Mutations in a minibinder against an Ekhidna sp. response regulator

Target, a response regulator from Ekhidna sp.: MKLFTIDDDELIHKLYGLYLNDLMSGYRMESFFNGYDAIKYFEDHHSDGFDLPDLIILDINMPIMDGVEFLHQFNTIAPLLSKVPSIFIVTSCLLEEDYLRNLNYVTGVFNKPILKNTLKDMIFNQMQYD

Starting minibinder: SLKEEIKELQKFIQDTIKKGLDKVKNGEFDLKEKVNKGQDKLEDIKKELSKDIDNFDADVFELFLQAKEVFLDLLKLFMKFLDKKKQ

All structures and effects described here were computed, and binding was never measured.

Variant 1. Leu49Ala and Phe56Leu were made in the starting binder, which served as the first reference. Predicted affinity fell. Leu49, in helix 2, had rested against target Leu11, while the loop residue Phe56 had only grazed target Leu18. The variant could not be placed reliably on the target. Loss of hydrophobic cover over Leu11 was a plausible cause, though the two mutations were not tested separately.

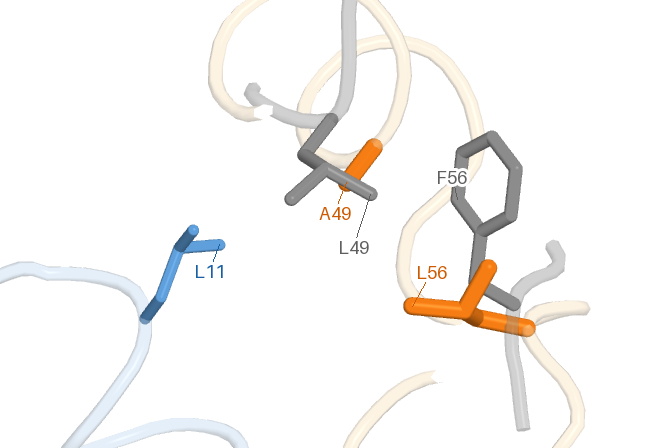
Leu49Ala and Phe56Leu with target Leu11; old side chains are gray, new ones orange and target residues blue. Only one of the repeated predictions is pictured each time, with dashes for its possible hydrogen bonds; some don't hold up in repeat predictions, and the text doesn't count them.

Variant 2. Phe64Tyr and Gln66Ile, both in helix 3, gave a binder predicted to bind more tightly. Tyr64 kept the ring's contact with target Leu11 and added a hydrogen bond to target Asp9, as a hydroxyl-bearing ring can where a hydrophobic patch borders an acid. Ile66 only brushed target Pro113, where Gln66 had packed. Binder Glu69 picked up Pro113, and binder Leu65 lost Leu11. The hydrogen bond may have contributed, but neither mutation was isolated. This variant became the reference.

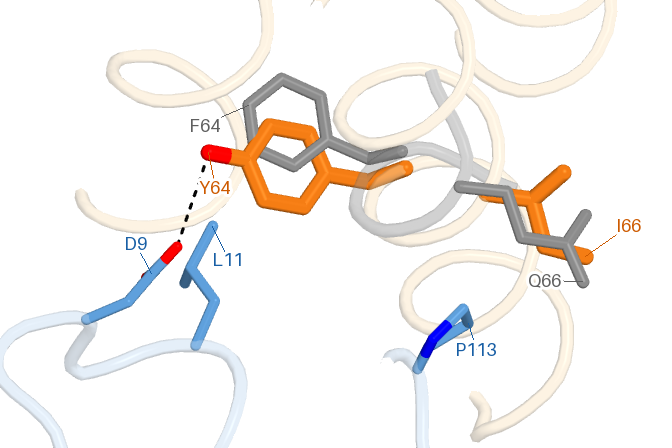
Phe64Tyr and Gln66Ile with target Asp9, Leu11 and Pro113.

Variant 3. With Asp57Glu in the loop and Leu65Asn in helix 3, predicted affinity was far lower. Leu65 had lain against target Ile12, Leu15 and Pro113, whereas Asp57 had scarcely reached target Leu18. No dependable binding mode emerged. An amide facing that nonpolar patch would shed water with few hydrogen bonds in return, which may have accounted for the loss.

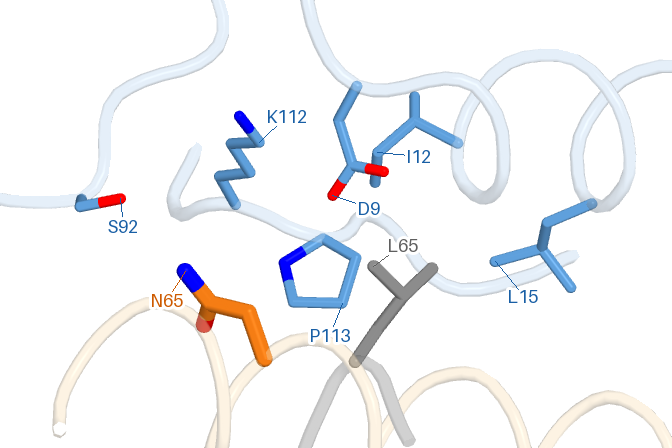
Leu65Asn with target Ile12, Leu15, Pro113 and nearby residues.

Variant 4. Ser50Asn in helix 2 was paired with Lys68Tyr in helix 3. The result was far inferior by the score, and its position on the target was uncertain. In the reference, Ser50 had hydrogen-bonded to target Glu10, and Lys68 had formed a salt bridge with target Asp9. Tyrosine removed a positive charge near target Lys112, but it also ruled out the salt bridge; any relief from repulsion was apparently outweighed.

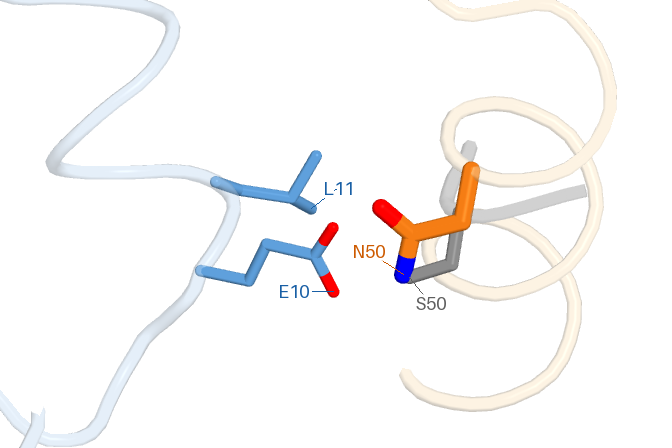
Ser50Asn with target Glu10 and Leu11.

Variant 5. Phe61Trp and Leu65Lys changed successive turns of helix 3, and predicted affinity fell sharply. Phe61 had spanned target Leu11, Lys14, Leu15 and Leu18, with Leu65 beside it on target Ile12, Leu15 and Pro113. The prediction settled on no clear arrangement. A larger ring could have crowded the target helix, and a lysine charge would have been costly to bury among nonpolar residues.

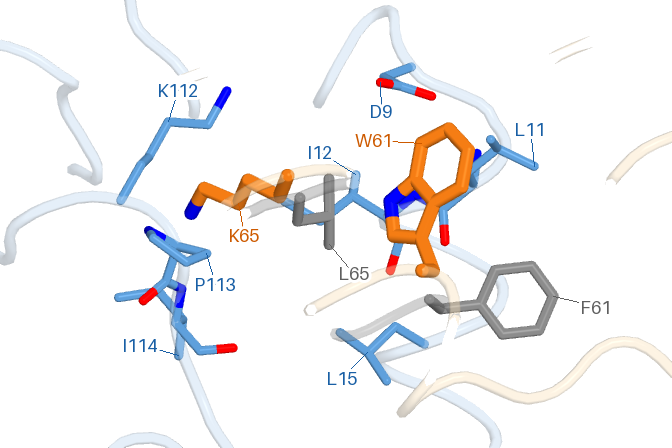
Phe61Trp and Leu65Lys, laid onto the reference pose, with target Leu11, Ile12, Leu15, Pro113 and nearby residues.

Variant 6. The binder carrying Phe56Gln and Tyr64Asp was predicted to bind much more weakly, with no trustworthy placement. Tyr64 had covered target Leu11 and hydrogen-bonded to target Asp9. Aspartate offered no ring for the first and would probably have repelled the second. Phe56 had made only marginal contact with target Leu18, although its replacement might also have affected the loop.

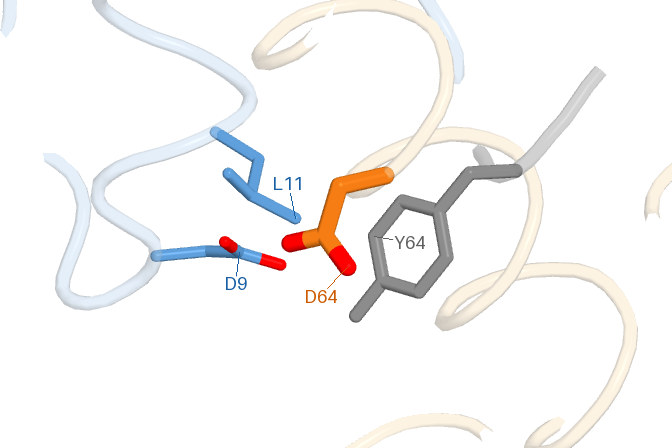
Tyr64Asp, laid onto the reference pose, with target Asp9 and Leu11.

Variant 7. Val60Thr and Leu72Glu made helix 3 more polar. Predicted affinity rose. Position 60 had no persistent target contact before or after, and Glu72 gave up the faint contact of Leu72 with target Ser92. The gains lay elsewhere: binder Glu62 packed against target Leu115, and binder Glu69 formed a salt bridge with target Lys112. The effect therefore seemed indirect, perhaps through added negative charge in the region facing Lys112. Both mutations were carried into the new reference.

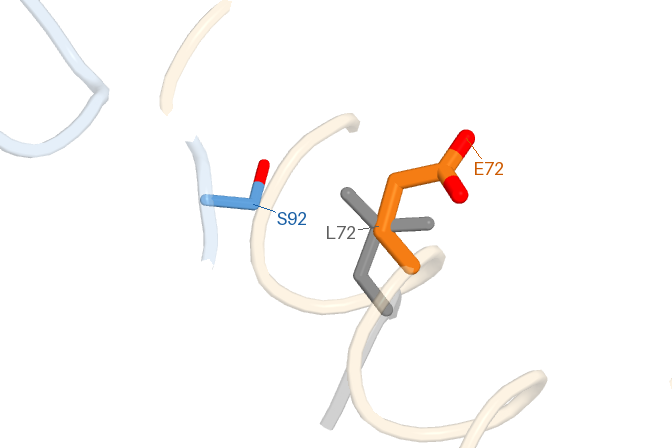
Leu72Glu with target Ser92.

Variant 8. Ala58Tyr and Leu65Met, both in helix 3, lowered predicted affinity greatly. Ala58 had sat against target Leu18, and Leu65 against target Ile12 and Leu15. The modelled complex was too uncertain to show new contacts. Since methionine is nonpolar, a buried polar group at position 65 was not the explanation here. Its longer reach, or the bulk of tyrosine at position 58, may have held the helix off the target.

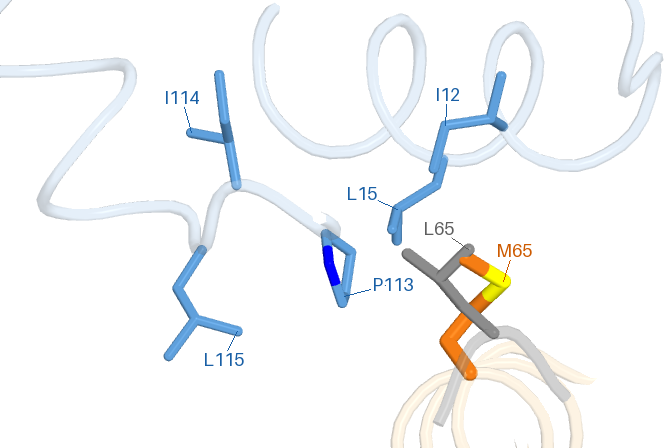
Leu65Met with target Ile12, Leu15, Pro113, Ile114 and Leu115.

Variant 9. The adjacent mutations Leu65Gln and Ile66Lys produced a variant far inferior by the score. Leu65 had contacted target Ile12 and Leu15, and Ile66 had skimmed target Pro113. No convincing docked structure was obtained. Glutamine, like asparagine and lysine before it, would have directed a polar group at a hydrophobic surface, though the new charge at position 66 could have shared the blame.

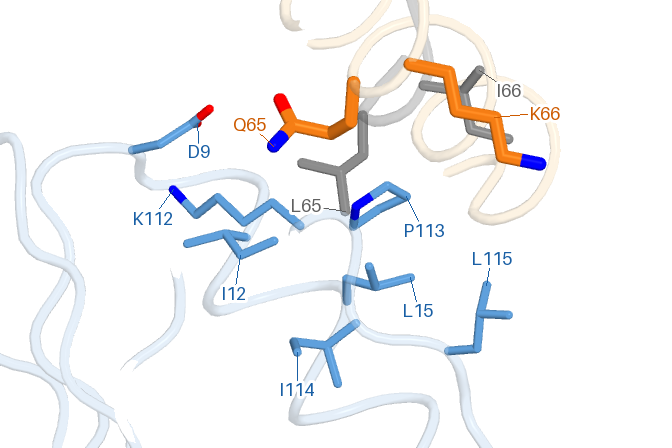
Leu65Gln and Ile66Lys with target Ile12, Leu15, Lys112, Pro113 and nearby residues.

Variant 10. Phe56Glu was combined with Ala58Leu, and predicted affinity fell steeply. Both original residues had faced target Leu18, Ala58 closely and Phe56 only at its edge. The variant had no well-defined position. As in variant 8, the result suggested little room for a larger residue at position 58, but a charge replacing the loop's phenyl ring was another possible cause.

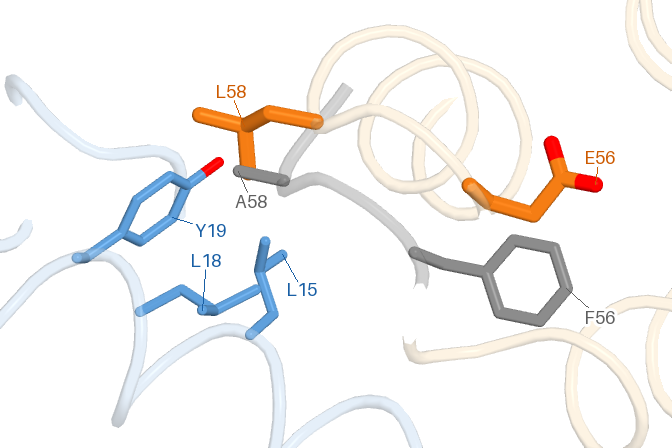
Ala58Leu and Phe56Glu with target Leu15, Leu18 and Tyr19.

Variant 11. After Phe61Met and Glu62Asp, the binder was predicted to bind far more weakly. Phe61 had lain across target Leu11, Lys14, Leu15 and Leu18. Glu62 had hydrogen-bonded to target Tyr19 and packed against it and target Leu15 and Leu115. The new interface could not be resolved. Hydrophobicity and charge were conserved, so shape probably mattered: methionine lacks a broad flat face, and aspartate is one methylene shorter than glutamate.

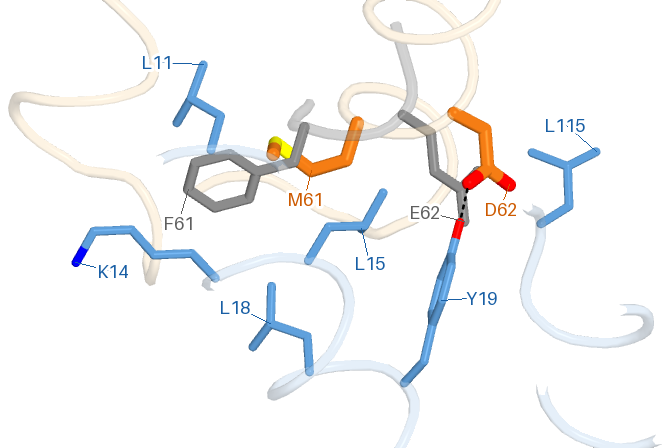
Phe61Met and Glu62Asp with target Leu11, Lys14, Leu15, Leu18, Tyr19 and Leu115.

Variant 12. Ile53Val in the loop was made together with Lys76Leu in helix 3. Predicted affinity was much lower. Ile53 had reached target Leu11 and Lys14, but the shorter valine kept only Lys14, and binder Lys46 also came away from Leu11. Leucine could not replace the hydrogen bond from Lys76 to the backbone of target Ser92 and made no lasting contact. Weakening two separate parts of the interface may have explained the size of the fall.

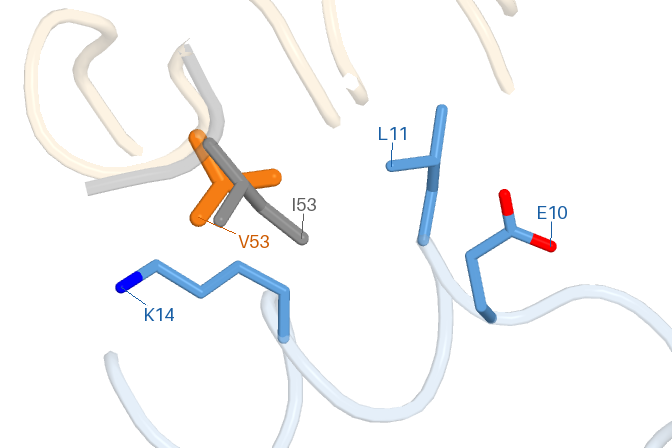
Ile53Val with target Glu10, Leu11 and Lys14.

Variant 13. Phe61Leu and Phe81Leu, both in helix 3, left the binder inferior by the score. Leu61 held target Lys14 and Leu15 but no longer extended to Leu11 or Leu18. Binder Lys46 lost Leu11 too, and binder Tyr64 lost its hydrogen bond to target Asp9. Closer packing of binder Ile66 against target Pro113 apparently did not compensate. Position 81 stayed outside the interface, so any effect there would have been indirect.

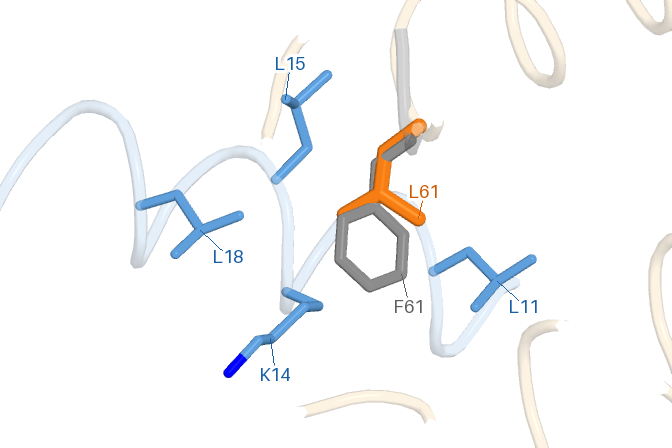
Phe61Leu with target Leu11, Lys14, Leu15 and Leu18.

Variant 14. Ile53Glu and Ala58Trp were introduced, and predicted affinity fell. Trp58 reached target Lys14 and Leu15 as well as Leu18, but Glu53 lost the isoleucine's hold on target Leu11 and Lys14, and the binder shifted. Its Lys46 traded Leu11 for a salt bridge with target Asp9, while its Phe56 met Leu11 and its Phe61 met target Ile12. Binder Leu49 left Leu11, and the salt bridge from binder Asp54 to Lys14 broke. The new contacts seemed a poor exchange for the old.

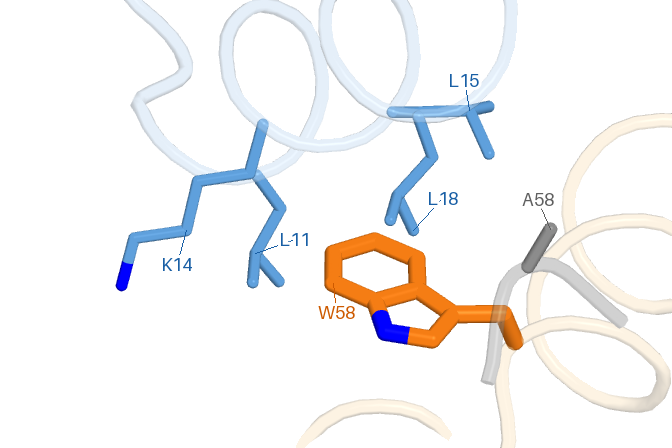
Ala58Trp with target Leu11, Lys14, Leu15 and Leu18.

Variant 15. Phe61Trp was tried again, now with Ile66Leu. This variant was predicted to bind much more weakly and could not be located with confidence on the target. Ile66 had hardly met target Pro113, and its replacement was chemically mild. Suspicion thus fell on the tryptophan, which may have been too large for the site Phe61 occupied among target Leu11, Lys14, Leu15 and Leu18.

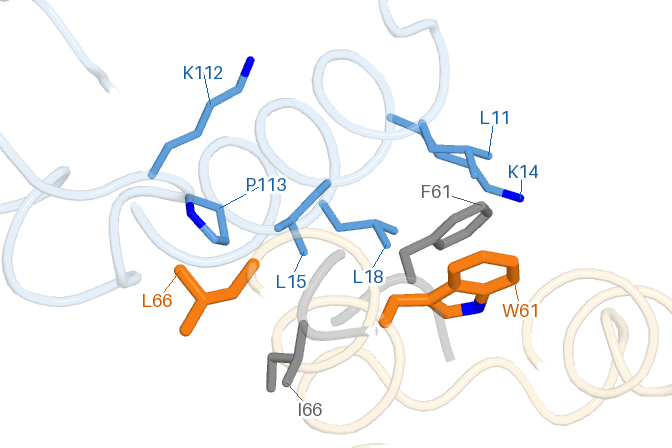
Phe61Trp and Ile66Leu with target Leu11, Lys14, Leu15, Leu18, Lys112 and Pro113.

Variant 16. Lys46Gln in helix 2 was paired with Leu65Ala, and predicted affinity rose sharply. Gln46 lay against target Leu11 as the lysine had. Ala65 only lightly touched target Ile12, Leu15 and Pro113, where leucine had packed against the first two, and binder Glu62 lost its packing against target Leu15 and Tyr19. These contacts did not explain the gain. A small nonpolar residue at position 65 might have let the helix seat more easily than the larger ones tried, but Gln46 could also have contributed. This variant became the reference.

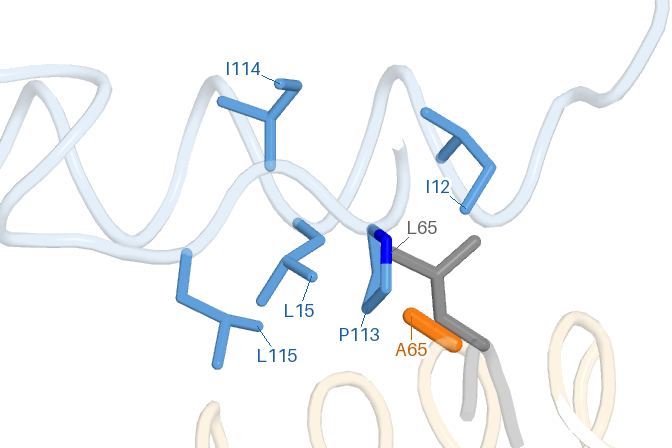
Leu65Ala with target Ile12, Leu15, Pro113, Ile114 and Leu115.

Variant 17. Glu28Val, in a loop, and Ser50Asn gave a binder far inferior by the score, with no reliable bound structure. Glu28 had made no consistent target contact, and Ser50 by then only grazed target Glu10 and Leu11, so the contacts offered little explanation. Both variants containing Asn50 had fared badly, hinting at limited space there, although each carried a second mutation.

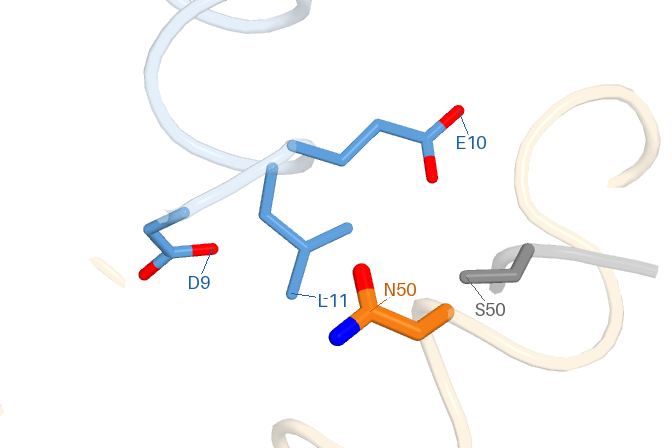
Ser50Asn with target Asp9, Glu10 and Leu11.

Variant 18. Lys25Pro in helix 1, together with Phe61Leu, left predicted affinity essentially unchanged. Neither residue at position 25 engaged the target. Leu61 lost target Leu18 but kept Leu11, Lys14 and Leu15. Retaining Leu11 may have been why leucine was tolerated here and not in variant 13, though both the background and the partner mutation differed. The reference was kept.

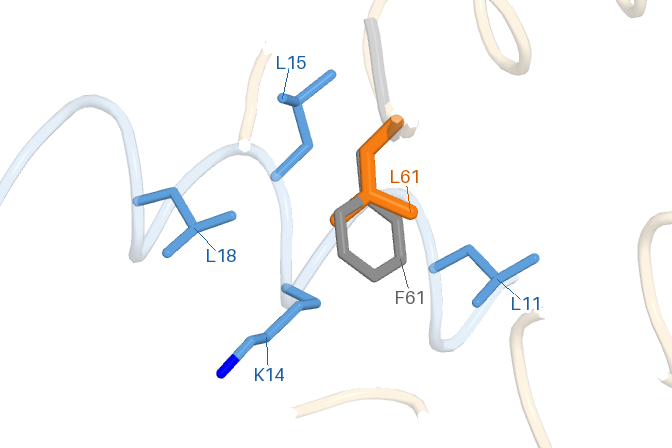
Phe61Leu with target Leu11, Lys14, Leu15 and Leu18.

Variant 19. With Asp54Glu in the loop and Tyr64His in helix 3, predicted affinity was far lower. Asp54 had formed a salt bridge with target Lys14, and Tyr64 had hydrogen-bonded to target Asp9 while packing against it and target Leu11. The variant's binding mode remained undetermined. Glutamate kept the charge and histidine could still donate a hydrogen bond, so altered reach, or a smaller and more polar ring over Leu11, was a likely cause.

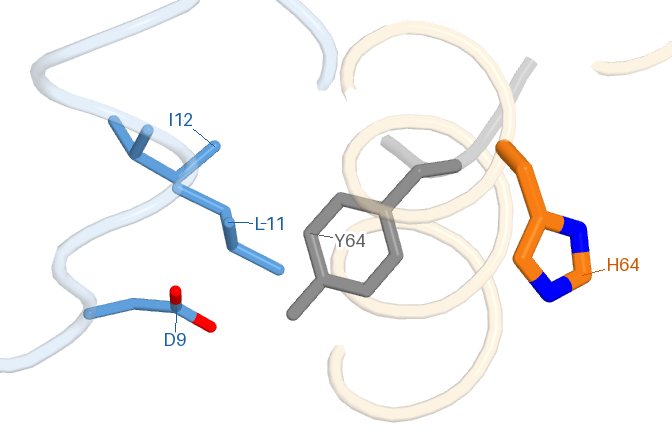
Tyr64His with target Asp9, Leu11 and Ile12.

The best design was variant 16: SLKEEIKELQKFIQDTIKKGLDKVKNGEFDLKEKVNKGQDKLEDIQKELSKDIDNFDADTFELYAIAKEVFEDLLKLFMKFLDKKKQ

It carried Lys46Gln, Val60Thr, Phe64Tyr, Leu65Ala, Gln66Ile and Leu72Glu. Its predicted affinity was far higher than that of the starting binder, and its interface was modelled with confidence.

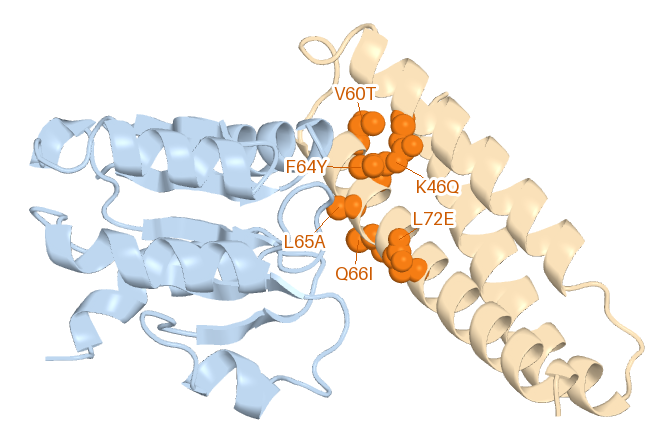
The final complex, with the target in pale blue, the binder in pale orange and the side chains that differ from the start as orange spheres.

The predictions favored nonpolar cover over the target helix bearing Leu11, Lys14, Leu15 and Leu18. Binder Phe61 spanned all four, while binder Gln46, Leu49, Ile53 and Tyr64 gathered around Leu11 and binder Ala58 met Leu18. Polar contacts bordered this patch, each given here from binder to target: Asp54 to Lys14, Glu62 to Tyr19, Tyr64 and Lys68 to Asp9, Glu69 to Ser92 and Lys112, and Lys76 to the backbone of Ser92.

Because mutations came in pairs, preferences at single binder positions remained inferences. The predictions favored full-sized aliphatic residues at 49 and 53, alanine at 58 and 65, tyrosine at 64, acids at 54, 62 and 69, and lysines at 68 and 76. Phenylalanine was the safest choice at 61, with leucine tolerated in one setting. They disfavored variants with tryptophan or methionine at 61, polar or long side chains at 65, bulk at 58, asparagine at 50 or a replacement for Phe56, as well as those that changed the length of the acid at 54 or 62.